# Refining a nanobody against a Fictibacillus HPr domain

The target, an HPr domain-containing protein from Fictibacillus, offers this nanobody a beta strand near its N terminus, the loop that follows, and an adjoining hydrophobic patch bordered by helices and charged side chains. All structures and binding effects described here are computed predictions, not measurements.

Target sequence: MKTYCFLQEKMNSRTISKLVHKANEFEECQIYFEFDNCQMNAKSMLSMSKLSGMAGLCCITAQGQDQQDALEGIREICAGKLV

Starting nanobody: EVQLLESGGGEVQPGGSLRLSCAASGFTFSNYLMSWYRQAPGKQREWVSTISRGGRTLYAESVKGRFTISRDNAKNTLYLQMSSLRAEDTAVYYCAAQLVDDGPFVMLDPEDYDYWGQGTLVTVKP

Co-folded model of the target and the binder:
């Protein structure tokens, strides 16, 4: 299950930490952030730290149990819900 | 009232070129990420290209090297220069706009766009 986003070169450690924490709530689901030649495990803080300074098309993939809920949780963090 | 009005579509021979335009009104064009999508008969709407507020461009692999997206914020207009056209490029082309904030991500699924144009038909003869 996939969703796409554009990364705006504004990634910060707080957002990376939120994504990693959310991804780790889904123990039976593999979650990746993908650029052309690079795949980052969304559950690894070290892996996801590579998003700092990146820009461009990113594909977010979830495969496993509760994959729809996993992507929805990740999308909510990425979309930065406003009141 | 917000409007996105595409133009420049038409019939072209394989290998030919077309330039699509999308005239925008009713919103602050320079605050929006702009994209082109296309839909062939009987197929799902497909992402083609995106240009950020700052002019960074992205392309679907199927059009890389052949299509060029650009924008003119002074004229509130989005462009798609298409070259080396192929039969598989035949589709209705839609321009779409999404308000972006200062966050690190902009979500690019069709449901994430605020405004859509009516489309302009591009036909590349077999």
């Amino acid at each position: 299950m996939k969703t796409y986003c554009f990364l705006q070169e504004k990634m910060n450690s707080r957002t990376i930490s939120k994504l990693v924490h959310k991804a780790n709530e889904f123990e039976e689901c593999q979650i990746y952030f993908e650029f052309d030649n690079c795949q980052m495990n969304a559950k690894s803080m070290l892996s996801m730290s590579k998003l700092s300074g990146m820009a461009g098309l990113c594909c977010i993939t979830a495969q496993g149990q509760d994959q729809q809920d996993a992507l929805e949780g990740i999308r909510e963090i990425c979309a930065g819900k406003l009141v | 009232e917000v409007q996105l009005l595409e133009s420049g579509g038409g019939e072209v021979q394989p290998g030919g070129s077309l330039r699509l335009s999308c005239a925008a009104s009713g919103f602050t064009f320079s605050n929006y990420l702009m994209s082109w999508y296309r839909q062939a008969p009987g197929k799902q709407r497909e992402w083609v290209s995106t240009i950020s507020r700052g002019g960074r461009t992205l392309y679907a692999e199927s059009v890389k090297g052949r299509f060029t997206i650009s924008r003119d914020n002074a004229k509130n207009t989005l462009y798609l220069q298409m070259s080396s056209l192929r039969a598989e490029d035949t589709a209705v082309y839609y321009c779409a706009a999404q308000l972006v904030d200062d966050g690190p991500f902009v979500m690019l699924d069709p449901e994430d766009y605020d405004y859509w144009g009516q489309g302009t038909l591009v036909t590349v003869k077999p």

Numbering is sequential along each chain, with no antibody scheme. The binder's CDR3 pairs its backbone with target Tyr4, Phe6 and Gln8, while CDR2 covers target Phe6 and Leu57. Each variant is made from, and compared with, the best design so far, called the reference.

## Variant 1

The first change is leucine 58 to tyrosine. This CDR2 leucine rests against target Phe6, Gly56 and Leu57. The variant ranks about the same, so the reference stays. Tyrosine touches the same residues, suggesting that a ring fits but adds little.

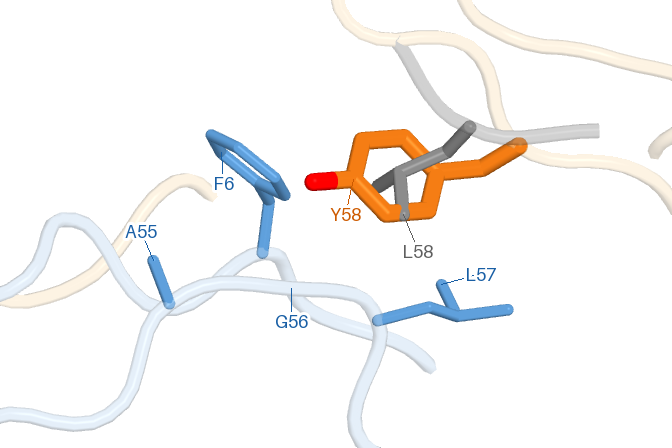
Leucine 58 (gray) to tyrosine (orange), with target Phe6, Ala55, Gly56 and Leu57 in blue. Dashes in these pictures mark polar contacts in a single prediction; some don't hold up in repeat predictions, and the text doesn't count them.

## Variant 2

At the same patch, the next change is leucine 58 to valine. It is predicted to be helpful and is carried forward. Valine keeps the same partners, and binder Arg53 no longer sits near the like-charged target Lys10. A shorter side chain may let CDR2 settle more comfortably.

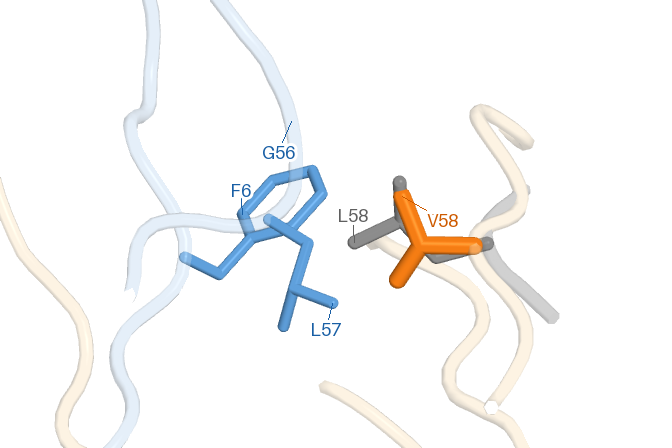
Leucine 58 to valine, beside target Phe6, Gly56 and Leu57.

## Variant 3

Arginine 56 to histidine comes with valine 58 to isoleucine. The arginine touches target Phe6 and Ala55 and forms a salt bridge with Glu9; the valine meets target Phe6, Gly56 and Leu57. The pair is predicted to be harmless but is not kept. Packing persists without the salt bridge, which appears dispensable in this combination.

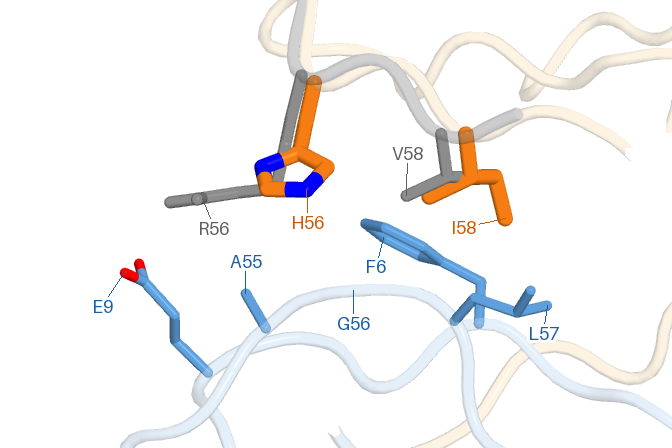
Arginine 56 to histidine and valine 58 to isoleucine, with target Phe6, Glu9 and Leu57.

## Variant 4

Valine 58 to isoleucine returns, now with valine 100 to isoleucine, at a CDR3 position that grazes target Gln8. This variant ranks worse. Binder Ile58 loses target Gly56, and binder Arg56 loses target Ala55, while position 100 gains nothing. Extra bulk may shift CDR2, though neither change is isolated.

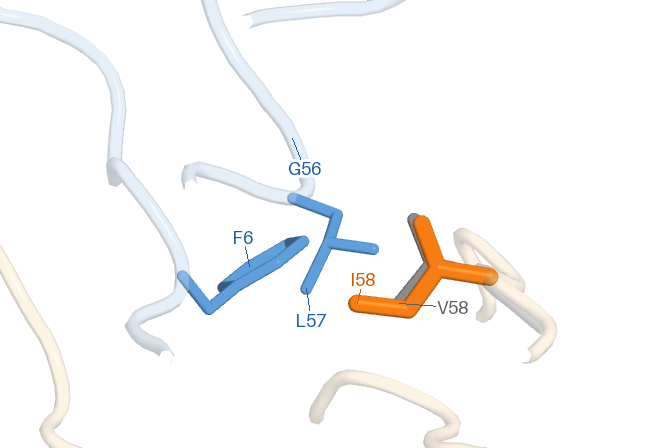
Valine 58 to isoleucine, against target Phe6, Gly56 and Leu57.

## Variant 5

CDR3 takes two changes: phenylalanine 105 to isoleucine and glutamate 111 to arginine. The ring lies among target Cys5, Leu7, Met11, Leu19, Phe33 and Cys78, and the glutamate pairs with target Arg75. The variant is expected to be a stronger binder and becomes the reference.

Isoleucine stays in the hydrophobic patch without reaching Leu19 or Phe33. Arginine forms a salt bridge with target Glu72 and lies against Arg75 despite their like charges, while binder Asp109 loses its bonds to target Thr3 and Arg75. The new charge pair may help, but the credit cannot be divided here.

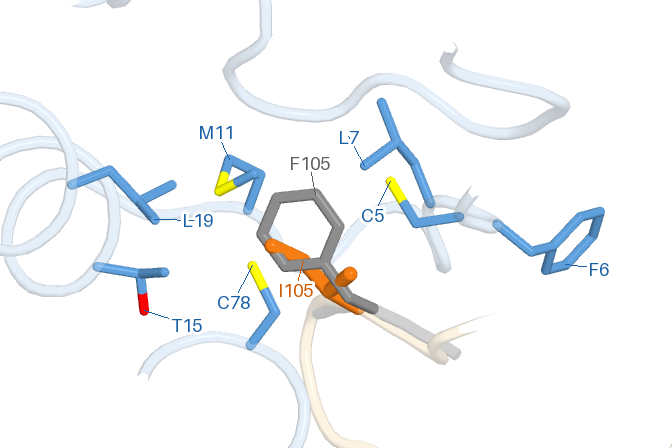
Phenylalanine 105 to isoleucine, among target Cys5, Leu7, Met11, Leu19 and Cys78.

## Variant 6

Aspartate 101 to glutamate lengthens a CDR3 residue that has a backbone hydrogen bond with target Gln8. The result is predicted to bind worse. That bond survives, while binder Arg56 loses its salt bridge to target Glu9. Variant 3 tolerates that loss, so the cause is unclear.

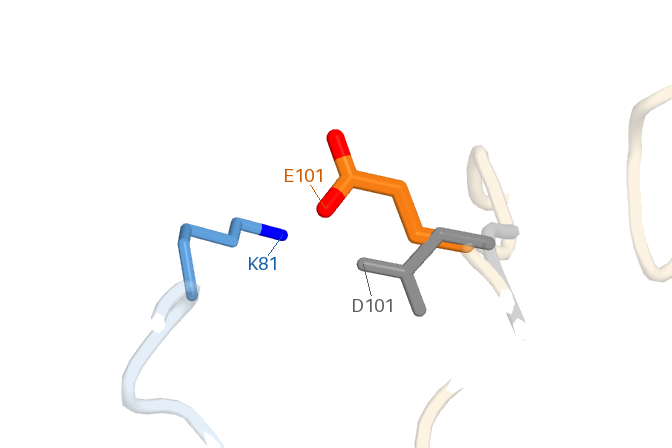
Aspartate 101 to glutamate, shown with target Lys81.

## Variant 7

Aspartate 109 to leucine replaces a CDR3 residue that now only brushes target Thr3 and Arg75. By the model, this variant is less likely to bind. Leucine leans on Arg75, but a negative charge probably suits that positive neighbor better.

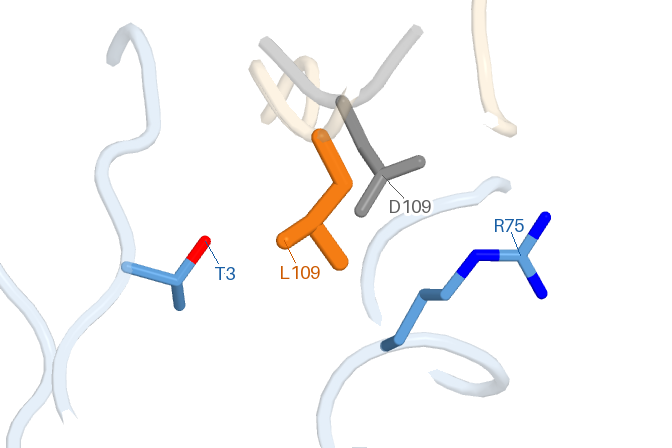
Aspartate 109 to leucine, near target Thr3 and Arg75.

## Variant 8

Next is leucine 108 to asparagine. The leucine pairs backbones with target Tyr4 and lies across Tyr4, Cys5 and Phe6. The change is predicted to be very harmful. No reliable binding arrangement emerges, plausibly because a polar amide cannot replace the hydrophobic cover over this strand.

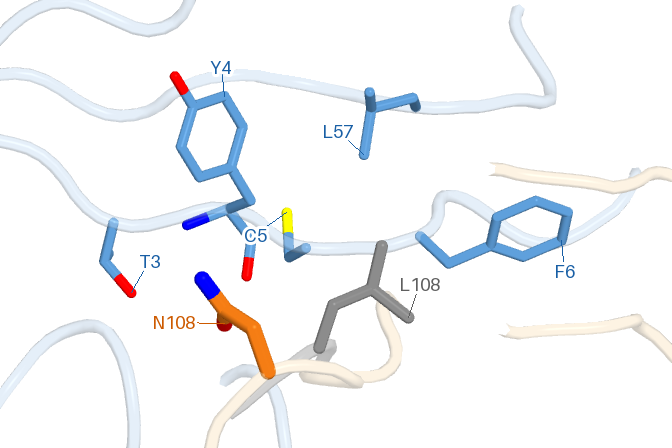
Leucine 108 to asparagine, with target Tyr4, Cys5 and Phe6.

## Variant 9

Glutamine 98 to aspartate accompanies proline 104 to tyrosine, both in CDR3. The glutamine just reaches target Lys81; the proline pairs backbones with target Gln8 and touches Lys10, Met11 and Thr15. The variant ranks far worse. The binder cannot be placed with confidence, so contacts cannot show which change is responsible.

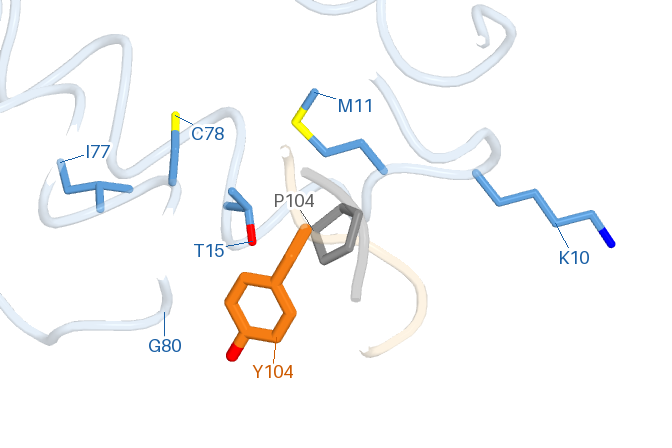
Proline 104 to tyrosine, with target Lys10, Met11 and Thr15.

## Variant 10

Arginine 111 to serine alters the residue that bridges to target Glu72 and lies along Arg75. A weaker binder is expected. Serine makes no lasting contact, although binder Asp109 regains its bonds to target Thr3 and Arg75. This single change suggests that the arginine contributes in its own right, probably through Glu72.

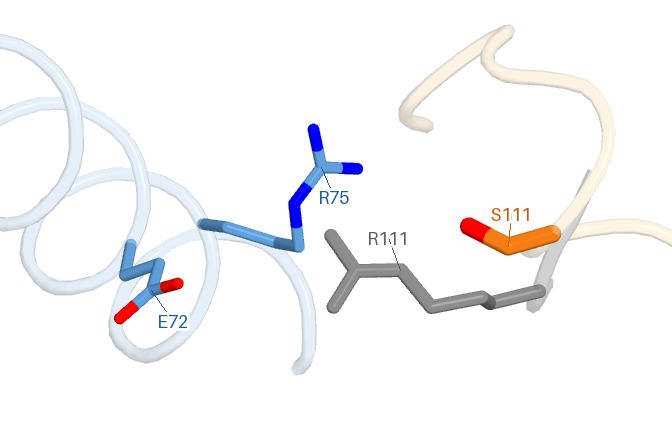
Arginine 111 to serine, near target Glu72 and Arg75.

## Variant 11

Isoleucine 105 to histidine changes the side chain nestled among target Cys5, Leu7, Met11 and Cys78. The variant is predicted to bind far worse. Histidine has the same neighbors, but burying its polar ring among them is probably costly. Binder Arg56 and Asp101 also lose their bonds to target Glu9 and Gln8, respectively.

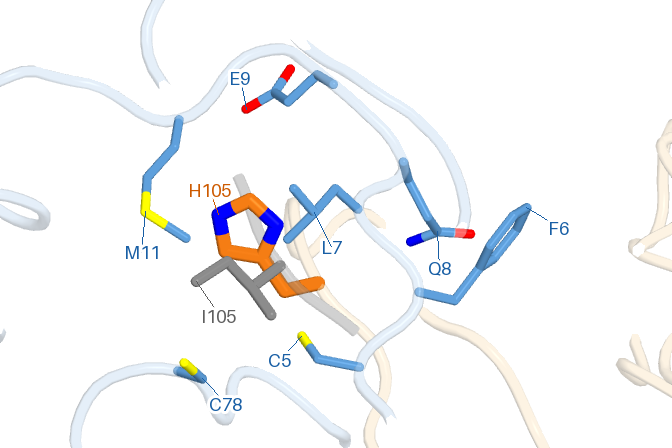
Isoleucine 105 to histidine, among target Cys5, Leu7, Met11 and Cys78.

## Variant 12

Proline 104 to glycine is combined with arginine 111 to aspartate. The proline touches target Lys10, Met11 and Thr15, and the arginine pairs with target Glu72. Binding is far less likely, by the model. Glycine keeps only the backbone bond to target Gln8, and aspartate merely skims target Arg75. A looser loop and the lost salt bridge could both contribute.

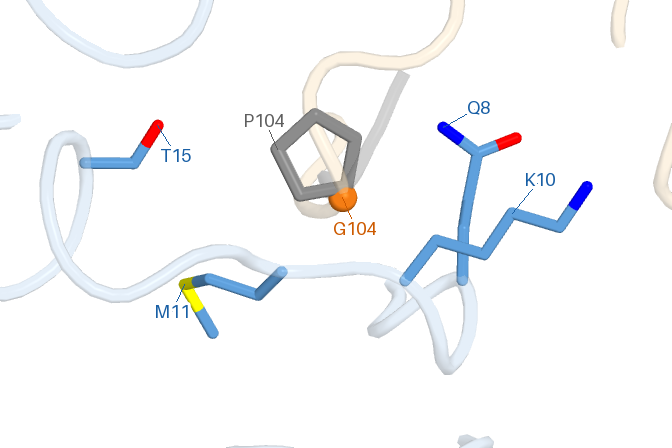
Proline 104 to glycine, beside target Gln8, Lys10, Met11 and Thr15.

## Variant 13

Valine 58 to leucine joins glycine 103 to threonine. The valine covers target Phe6, Gly56 and Leu57, and the CDR3 glycine has a backbone hydrogen bond with target Gln8. Together they are predicted to be harmful. Threonine keeps that bond, but leucine loses Gly56. This fits the earlier preference for valine, though threonine may share the blame.

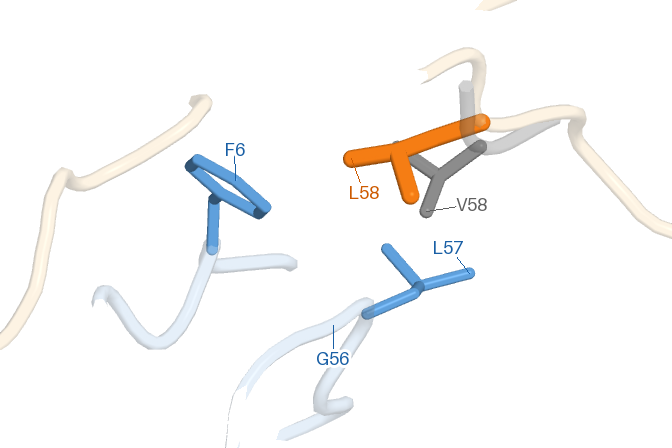
Valine 58 to leucine, against target Phe6, Gly56 and Leu57.

## Variant 14

Leucine 99 to glutamate puts a charge where CDR3 lightly touches target Lys81. The ranking is essentially unchanged, and the reference stays. Glutamate finds no stable partner, suggesting that this position is peripheral.

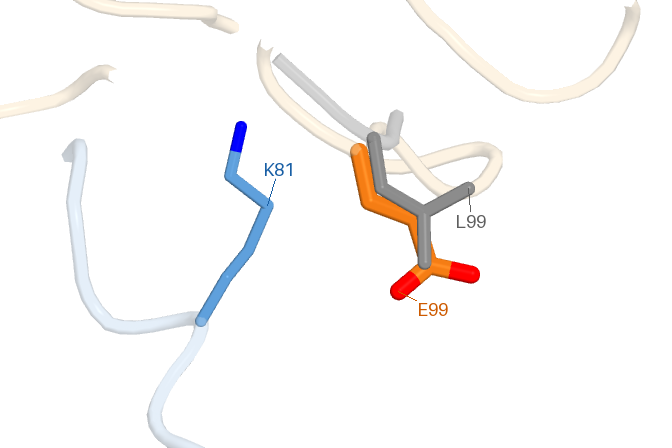
Leucine 99 to glutamate, shown with target Lys81.

## Variant 15

Aspartate 102 to lysine reverses a CDR3 charge that forms a salt bridge with target Lys10. This variant is predicted to bind worse. The new lysine has no consistent contact with the target, as would follow if repulsion replaced attraction.

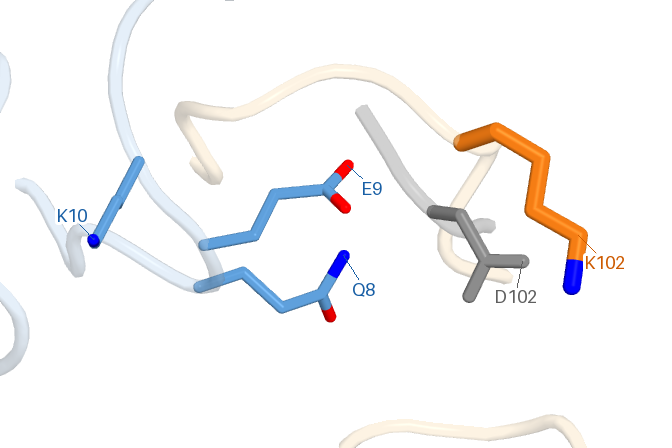
Aspartate 102 to lysine, near target Gln8, Glu9 and Lys10.

## Variant 16

Arginine 111 to tyrosine and aspartate 112 to glycine replace the salt bridge partners of target Glu72 and Arg75, respectively. The result is expected to be a much weaker binder. Tyrosine makes no sustained contact, and glycine forms a backbone hydrogen bond with target Lys81. Losing both bridges is the likely cause, even though binder Asp109 now pairs with target Arg75.

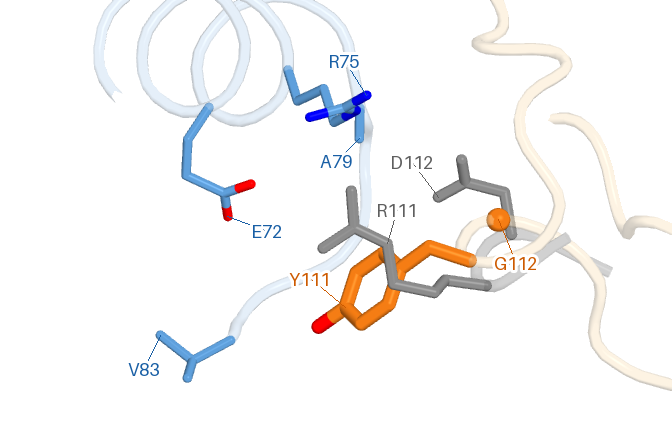
Arginine 111 to tyrosine and aspartate 112 to glycine, with target Glu72 and Arg75.

## Variant 17

Proline 104 to arginine changes the residue that pairs backbones with target Gln8 and touches Lys10, Met11 and Thr15. The variant ranks better and becomes the reference. Arginine gives up that packing but still has a backbone hydrogen bond with Gln8. Binder Gly103 trades its own bond to target Gln8 for backbone pairing with Lys10 and Asn12. The gain may come from this loop rearrangement. Removing proline is no guarantee, since tyrosine and glycine here, each with a second change, rank far worse.

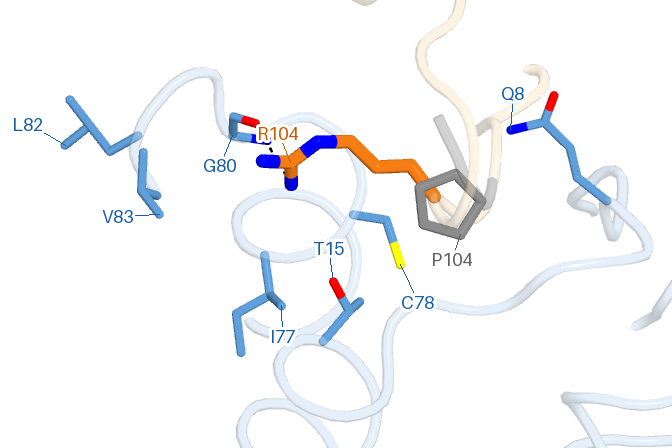
Proline 104 to arginine, with target Gln8, Thr15, Ile77 and Cys78.

## The resulting design

Variant 17 is the best overall, carrying leucine 58 to valine, proline 104 to arginine, phenylalanine 105 to isoleucine and glutamate 111 to arginine. It ranks far better than the starting nanobody, and its interface is predicted with moderate confidence.

Final sequence: EVQLLESGGGEVQPGGSLRLSCAASGFTFSNYLMSWYRQAPGKQREWVSTISRGGRTVYAESVKGRFTISRDNAKNTLYLQMSSLRAEDTAVYYCAAQLVDDGRIVMLDPRDYDYWGQGTLVTVKP

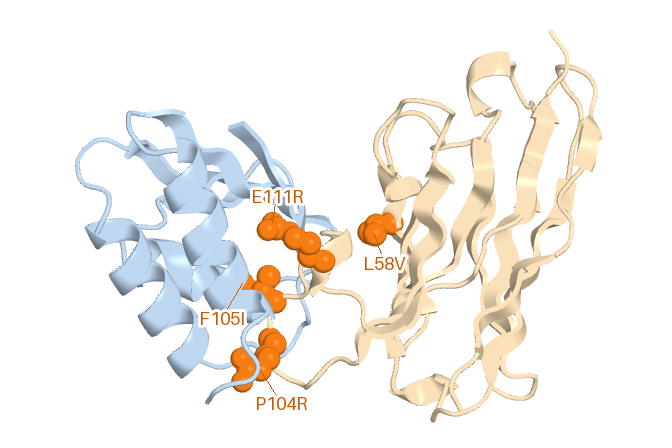
The final complex, with the target pale blue, the binder pale orange and the changed side chains as orange spheres.

## What this target wants

The predictions favor a CDR3 whose backbone follows the target's, with binder Leu108 and Val106 bonded to target Tyr4 and Phe6, and binder Gly103 to target Lys10 and Asn12. Hydrophobic side chains at binder positions 105, 107 and 108 cover the surface around target Cys5 and Cys78. Compact valine is preferred at binder position 58, over target Phe6 and Leu57, and arginine at position 104.

At the rim, the predictions favor complementary charges: binder Arg111 by target Glu72, and binder Asp109 and Asp112 by target Arg75. They also prefer aspartate at binder positions 101 and 102, although the latter is not among the final contacts. The changes to avoid, by the model, are polar residues at 105 or 108, a positive charge at 102, and removal of the charged pair at 111 and 112.